Changing a nanobody against a TusA family sulfurtransferase

The target is a sulfurtransferase TusA family protein from Paracoccaceae.

Target sequence: MLYDHHLDVKGALCPIPVIKAKKVLAKMSNGQRLLVETSDPVAQLDIPHMCQQFGFTLLEVEEVGGGHTFLVQK

Starting nanobody, numbered sequentially along the chain: QVQLVQSGGGLVQAGGSLRLSCAASVRVTDLFVVGWYRQAPGKQRELVADILKRGSTNYADSGKGRFTISRDNAKNTVYLQMNRLKPEDTAVYYCHALKLGEGIENAWGQGTQVTVSS

Co-folded model of the target and the binder:
Amino acid sequence: MLYDHHLDVKGALCPIPVIKAKKVLAKMSNGQRLLVETSDPVAQLDIPHMCQQFGFTLLEVEEVGGGHTFLVQK
Amino acid sequence: QVQLVQSGGGLVQAGGSLRLSCAASVRVTDLFVVGWYRQAPGKQRELVADILKRGSTNYADSGKGRFTISRDNAKNTVYLQMNRLKPEDTAVYYCHALKLGEGIENAWGQGTQVTVSS
């Protein structure tokens, strides 16, 4: 699979998507990938900021149905 | 539904080259991630390389420096160029794609045998 973990946080608002994403990433092994599905417009700022702050790699982002889906590598 | 049709495998002597092709039923620029996996006899399937929607590429250590992933948007095809092949590259190679939409769609090609003789 092109991702190791999947987090669906569509419907959740700031700060919930970042809080849940951080929680999952904390438990992952280095090099593993997390696919994060969001609908909150703020996530397109918050998820990249989280990645920059904690040293995660934001591999890819796609707009899906008015939200954004992120591929993050620990 | 994304369909992936593979071609380009076969038998080659060590030191040779092969190019694997993976033709998609959708525009390849609509795929979130496209990658190549391989599975040798008695071993677990492993990621070889992938290319992301925006065009950046990632490579496993086993093929780094010898393998190149690319895409041709006009032909809706993703390629794996394999150079300086070794017997340990012998495996079935699988194309795999992730497409986002109403749900997450995972698609697999049918597999192609690559055999590298010494």
């Amino acid at each position: 699979m092109l991702y190791d973990h999947h987090l669906d946080v569509k419907g959740a608002l700031c700060p919930i998507p970042v809080i849940k994403a951080k929680k999952v990433l904390a438990k992952m092994s280095n090099g593993q990938r997390l696919l994060v599905e969001t609908s909150d417009p703020v996530a397109q700022l918050d998820i990249p900021h989280m990645c920059q702050q904690f040293g995660f790699t934001l591999l890819e982002v796609e707009e899906v149905g008015g939200g954004h889906t992120f591929l993050v590598q620990k | 539904q994304v369909q992936l049709v593979q071609s380009g495998g076969g038998l080659v002597q060590a030191g040779g080259s092969l190019r694997l092709s993976c033709a998609a039923s959708v525009r390849v620029t609509d795929l979130f991630v496209v990658g190549w996996y391989r599975q040798a006899p008695g071993k677990q399937r492993e990621l070889v390389a992938d290319i992301l929607k925006r065009g950046s590429t990632n490579y496993a250590d086993s093929g780094k420096g010898r393998f190149t992933i690319s895409r041709d948007n006009a032909k809706n095809t993703v390629y794996l160029q394999m150079n300086r092949l070794k017997p340990e590259d012998t495996a079935v190679y699988y194309c795999h794609a992730l497409k986002l939409g109403e749900g997450i769609e995972n698609a697999w090609g049918q597999g192609t045998q690559v055999t590298v003789s010494s």

Every structure and binding effect here is a computational prediction, and none was measured.

In the starting design, our first baseline, binder G35 in CDR1 grazes target L2, while D50 in CDR2 rests against L2 and forms a salt bridge with target R33. Would you expect G35I/D50K to loosen the predicted hold?

Result: Yes, greatly, and no reliable binding arrangement emerges. Lysine may repel R33, and isoleucine may crowd the space glycine left.

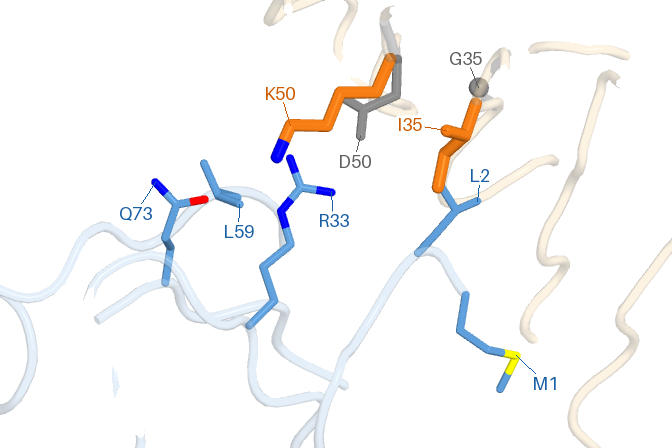
G35I/D50K laid onto the baseline pose near target L2 and R33, with old side chains gray, new ones orange and target residues blue. Dashes in these pictures mark polar contacts in a single prediction; only those that persist from model to model count as bonds in the text.

Binder V34 in CDR1 brushes target L2. Is V34A/D50L, which also replaces the partner of target R33, expected to keep, gain or lose binding?

Result: It is likely to lose a great deal, and its placement is uncertain. Even an uncharged replacement forfeits the salt bridge, though V34A may contribute.

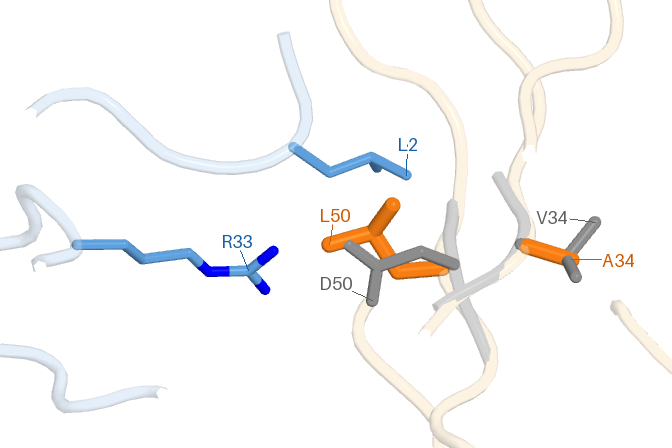
V34A/D50L laid onto the baseline pose near target L2 and R33.

Binder L98 in CDR3 lies against target Y3 and L35. Is the binder improved by L98R?

Result: It appears not; predicted binding worsens sharply, with no dependable pose. This hydrophobic patch probably accommodates a long, charged side chain poorly.

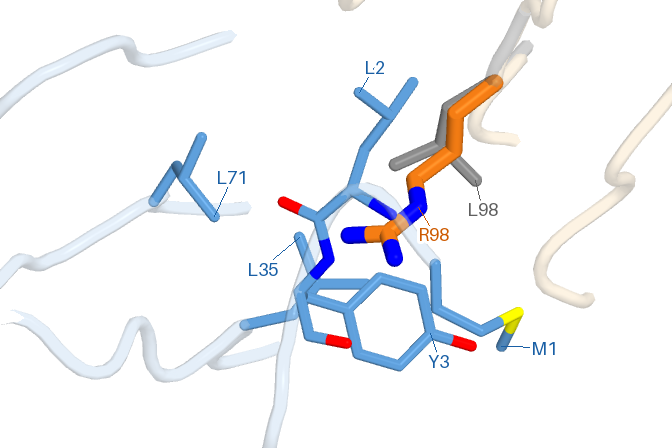
L98R laid onto the baseline pose near target Y3 and L35.

Binder L52 in CDR2 contacts target L59 and E60, and L100 in CDR3 covers target E62, V64 and T69. Would you expect L52I/L100G to weaken the modelled grip?

Result: Yes, severely, and the model cannot settle on a complex. Glycine removes a whole contacting side chain, while isoleucine's different branching may also fit poorly.

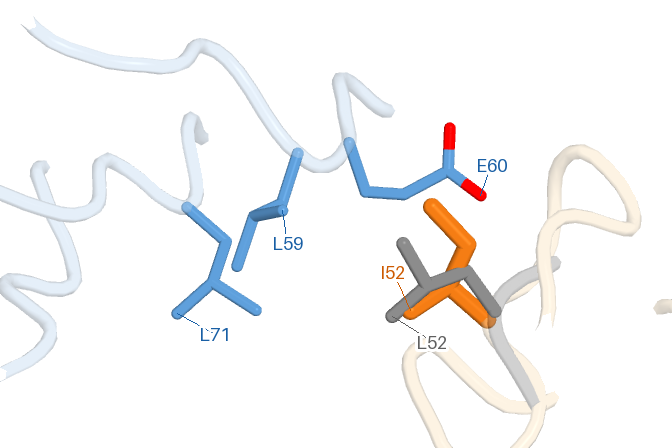
L52I laid onto the baseline pose near target L59, E60 and L71.

Binder N106 in CDR3 skims target M1 and Y3. What should happen to binding with L52A/N106G, which also shortens the side chain against target L59 and E60?

Result: Binding is predicted to fall, and the pose is doubtful. Alanine probably covers too little surface, and glycine may make CDR3 floppier.

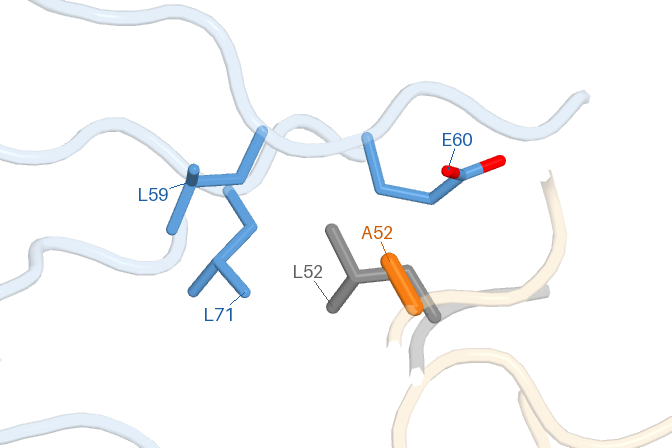
L52A beside target L59, E60 and L71.

Binder S56 in CDR2 lightly touches target L59, which L52 contacts along with E60. Does L52F/S56T improve the binder?

Result: It appears so; predicted binding rises, and this becomes the baseline. F52 keeps the leucine's contacts and reaches target L71, while T56 remains marginal. The ring plausibly covers more hydrophobic surface, although the paired changes prevent assigning credit.

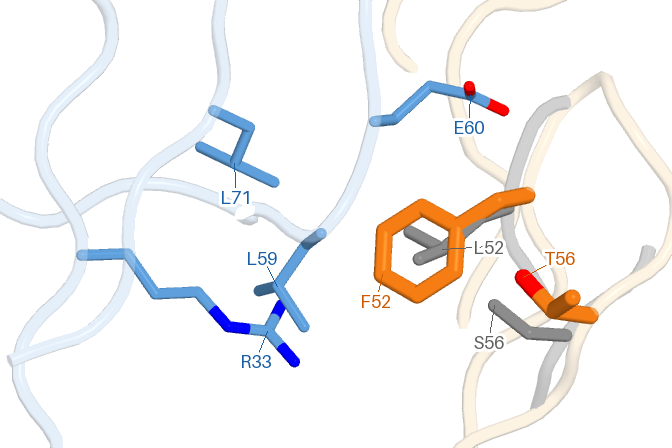
L52F/S56T beside target R33, L59, E60 and L71.

Binder T29 in CDR1 has no lasting contact with the target. Would you expect T29S to loosen the computed hold?

Result: No, it is about the same, and the baseline keeps T29. Serine also stays clear of the target, so the lost methyl group probably matters little.

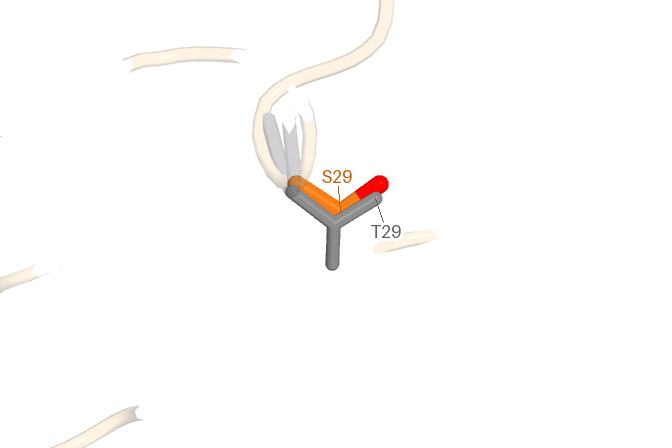
T29S, with no target residue close enough to draw.

Binder F32 in CDR1 nestles among target L35, E60, V61, E62 and L71. Should F32Q keep, gain or lose binding?

Result: A large loss is predicted, with no trustworthy pose. Flexible, polar glutamine seems a poor substitute for a flat ring between the leucines.

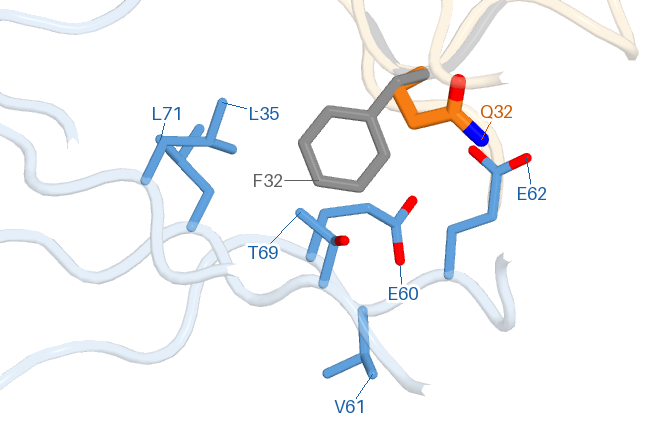
F32Q laid onto the baseline pose near target L35, E60, V61, E62 and L71.

Binder V33 in CDR1 leans on target L2, and L100 on target E62, V64 and T69. Is V33M/L100T an improvement?

Result: It appears not; predicted binding is far worse, and the arrangement is unresolved. Methionine may crowd L2, or threonine may supply too little nonpolar surface.

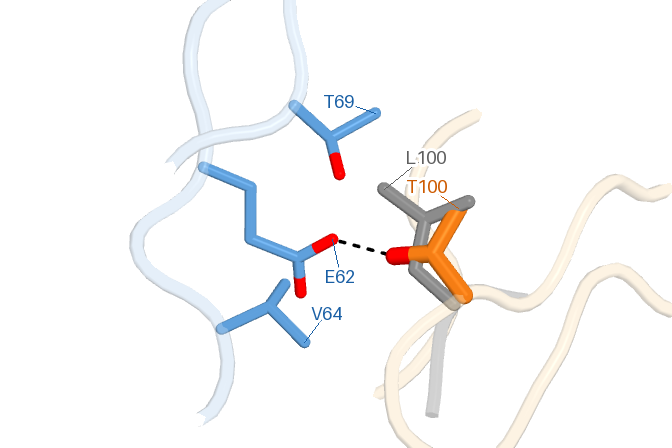
L100T beside target E62, V64 and T69.

Binder D50 pairs with target R33, and L98 meets target Y3 and L35. Would you expect D50A/L98P to slacken the predicted hold?

Result: Yes, greatly, leaving no credible pose. Alanine cannot form the salt bridge, and proline may distort CDR3. Either could suffice.

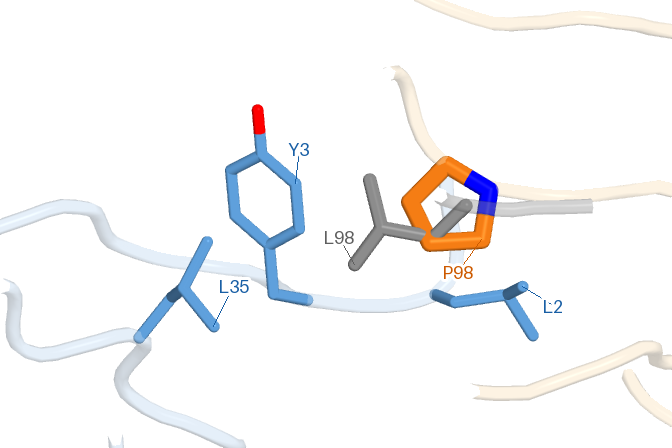
L98P laid onto the baseline pose near target L2, Y3 and L35.

Binder N58 in CDR2 only brushes target R33. Which way is binding expected to go with N58W?

Result: It is likely to rise, and W58 joins the baseline. The tryptophan merely grazes target R33 and Q73, but binder L47 now meets target L2, and binder R54 hydrogen-bonds to the backbone of target L58. The benefit may be indirect, with the large ring adjusting how the binder sits.

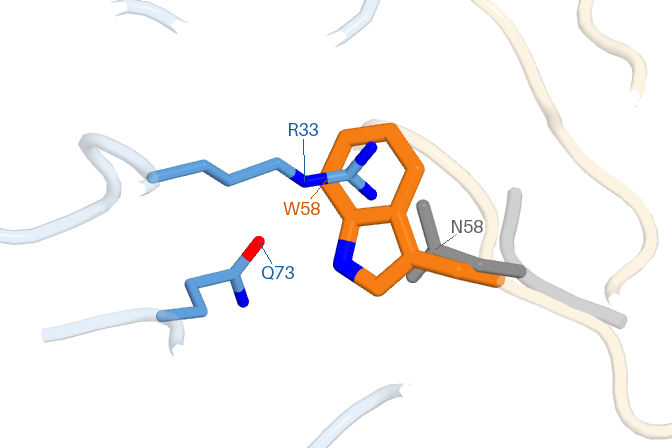
N58W beside target R33 and Q73.

Binder F52 lies across target L59, E60 and L71, with W58 at the fringe of target R33 and Q73. Is the binder improved by F52L/W58T?

Result: It appears not; predicted binding drops steeply. T58 hydrogen-bonds to R33 and binder K53 rests against E60, but L52 misses L71 and binder L47 leaves target L2. The new bond apparently cannot offset removing both rings.

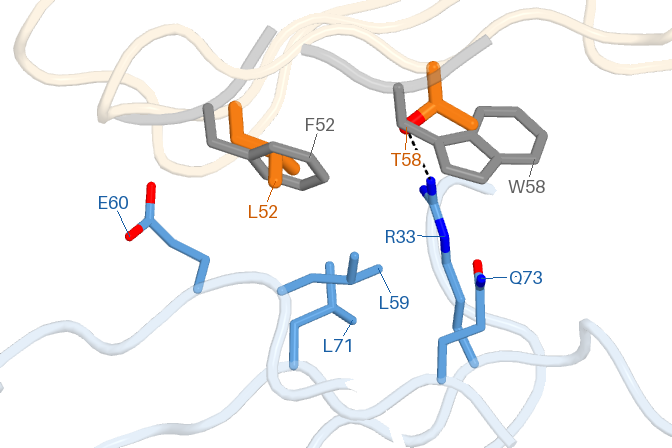
F52L/W58T beside target R33, L59, E60, L71 and Q73.

Binder F32 occupies its site between target L35 and L71. Binder K53 in CDR2 lies along target E62, forms a salt bridge with it, and hydrogen-bonds through its backbone to target E60. Would you expect F32L/K53R to loosen the modelled hold?

Result: Yes, markedly, and the pose becomes unreliable. Hydrophobicity and charge are preserved, so shape probably matters at one or both positions.

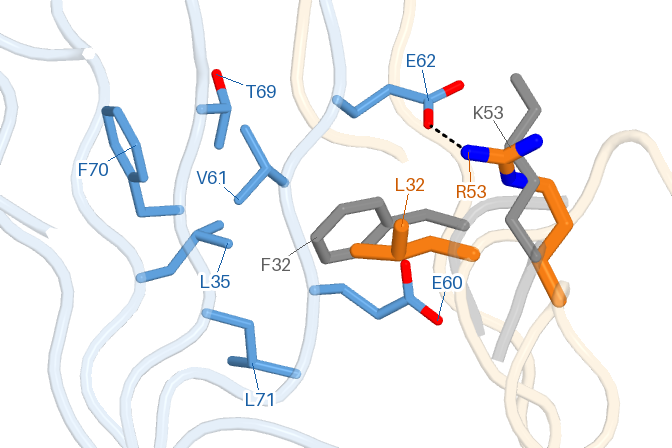
F32L/K53R beside target L35, E60, V61, E62 and L71.

Does K53Q alone, replacing the binder's charged partner for target E62, keep, gain or lose predicted binding?

Result: It is likely to lose binding. Q53 retains the backbone hydrogen bond to target E60 but gives up both the salt bridge and the close contact with E62, suggesting that the lysine side chain itself is useful.

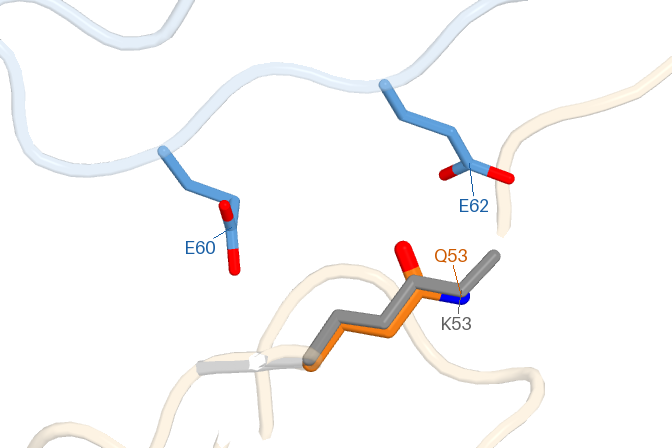
K53Q beside target E60 and E62.

Binder V34 now makes no consistent target contact, and N106 skims target M1 and Y3. Does V34I/N106I make a better binder?

Result: It appears so; predicted binding strengthens, and both changes enter the baseline. I106 settles against target L2 and Y3, while I34 stays off the interface. In the binder's framework, R45 and L47 gain contact with target M1, and L47 with target R33. Binder V33 leaves L2, and binder Y37 loses its hydrogen bonds to the M1 and L2 backbone. Better nonpolar contact around the target's N-terminus may outweigh those losses, though neither change is isolated.

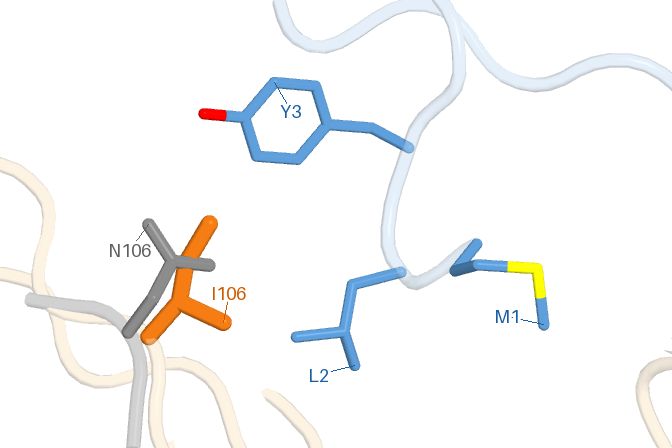
N106I beside target M1, L2 and Y3.

Binder F32 still contacts target L35, E60, V61, E62 and L71, and G101 in CDR3 grazes target V64. Would you expect F32R/G101D to weaken the computed grip?

Result: Yes, drastically, with no convincing placement. Despite the nearby glutamates, arginine may be ill suited to a partly hydrophobic site, and aspartate may strain the loop or be repelled by this acidic stretch.

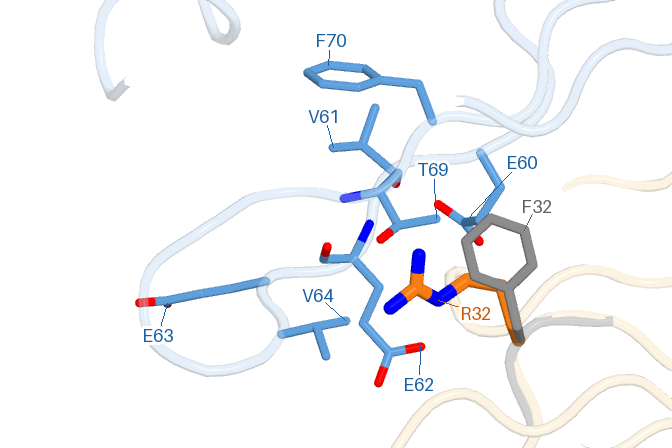
F32R laid onto the baseline pose near target E60, V61, E62 and T69.

Binder A97 in CDR3 just reaches target L2. Should binding hold, rise or fall with F32W/A97I, which also enlarges the ring between target L35 and L71?

Result: It is predicted to fall a long way. W32 keeps the old contacts and adds target T69 and F70, while I97 remains marginal. Binder V33 and Y37 recover their earlier N-terminal contacts, but R45 and L47 leave M1, and L47 leaves R33. The extra bulk may shift the binder; more contact need not mean better fit.

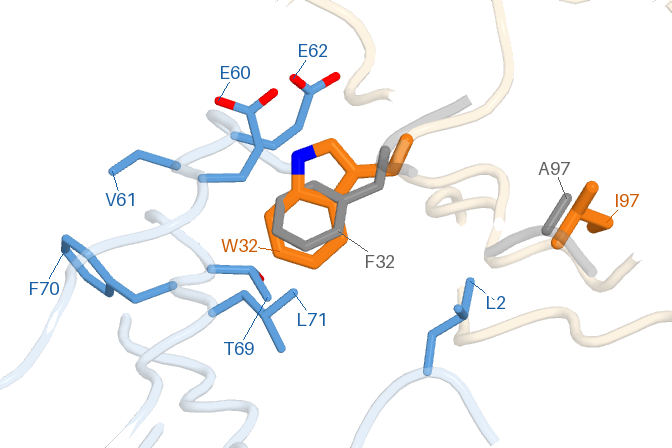
F32W/A97I beside target L2, E60, E62, T69, F70 and L71.

In this baseline, binder F52 rests on target L59 and E60, and A97 grazes target L2. Is the binder improved by F52Y/A97S?

Result: It appears not; predicted binding is much worse. Y52 keeps those contacts and hydrogen-bonds to target R33, while S97 still grazes L2. Binder Y37 regains its hydrogen bonds as R45 and L47 leave target M1. The contacts do not clearly explain so large a drop, though burying either new hydroxyl could be costly.

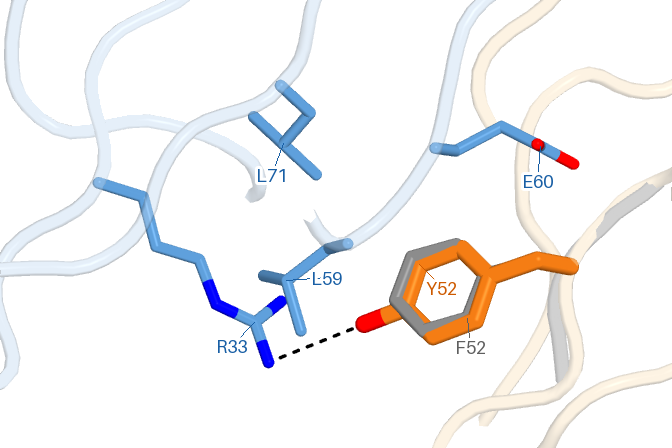
F52Y beside target R33, L59, E60 and L71.

Binder L100 still covers target E62, V64 and T69. Would you expect L100T alone to loosen the predicted hold?

Result: Yes, greatly. T100 hydrogen-bonds to E62 but gives up the leucine's nonpolar contacts. Binder F32 picks up T69, and binder R54 loses its bond to the backbone of target L58. Hydrophobic coverage seems worth more here than a hydrogen bond, which fits the earlier steps carrying glycine or threonine.

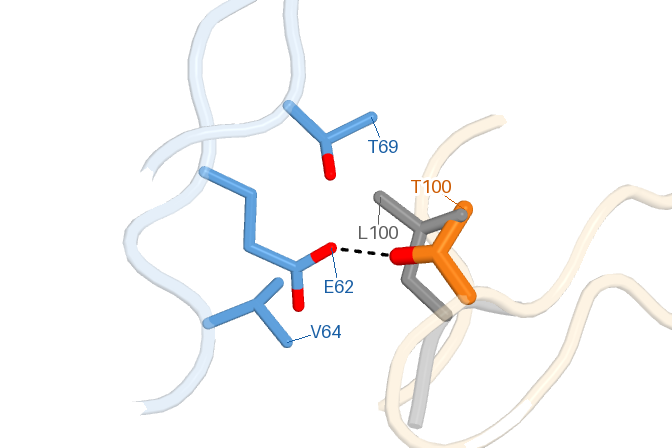
L100T beside target E62, V64 and T69.

The best design is therefore the baseline carrying V34I/L52F/S56T/N58W/N106I. It is predicted to bind far better than the start, with a confidently modelled interface.

Final sequence: QVQLVQSGGGLVQAGGSLRLSCAASVRVTDLFVIGWYRQAPGKQRELVADIFKRGTTWYADSGKGRFTISRDNAKNTVYLQMNRLKPEDTAVYYCHALKLGEGIEIAWGQGTQVTVSS

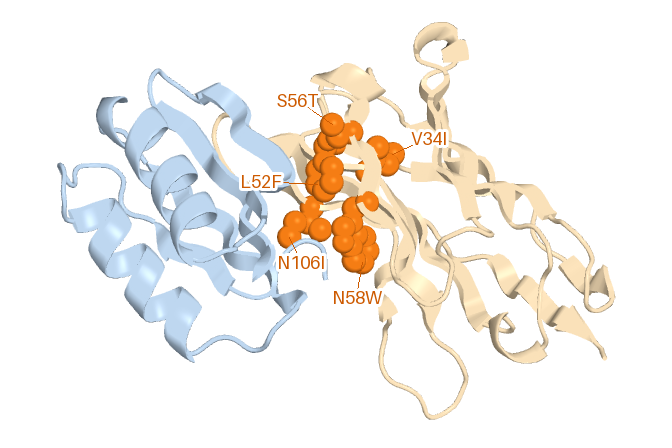
The whole final complex, with the target pale blue, the binder pale orange and side chains that differ from the start as orange spheres.

The predictions favor well-fitted hydrophobic side chains on the target's strands: phenylalanine at binder position 32 between target L35 and L71, phenylalanine at 52 over target L59 and E60, and leucine at 100 against target V64 and T69. Tryptophan at binder position 58 helps from the edge. The target's N-terminal M1, L2 and Y3 suit nonpolar cover from binder L98, I104 and I106, supported by Y37, R45, L47 and H96.

They also favor complementary charges around these patches, with binder D50 facing target R33, K53 facing target E62, and R54 facing target E60. The K53 and R54 backbones hydrogen-bond to E60 as well, although R54 itself was never varied.

The predictions argue against polar or charged replacements at binder positions 32, 98 and 100, and against removing the charge at 53. With less certainty, because those changes came in pairs, they disfavor losing D50, shrinking the residue at 52, or enlarging the ring at 32. A new hydrogen bond that costs hydrophobic contact is a poor trade in these models.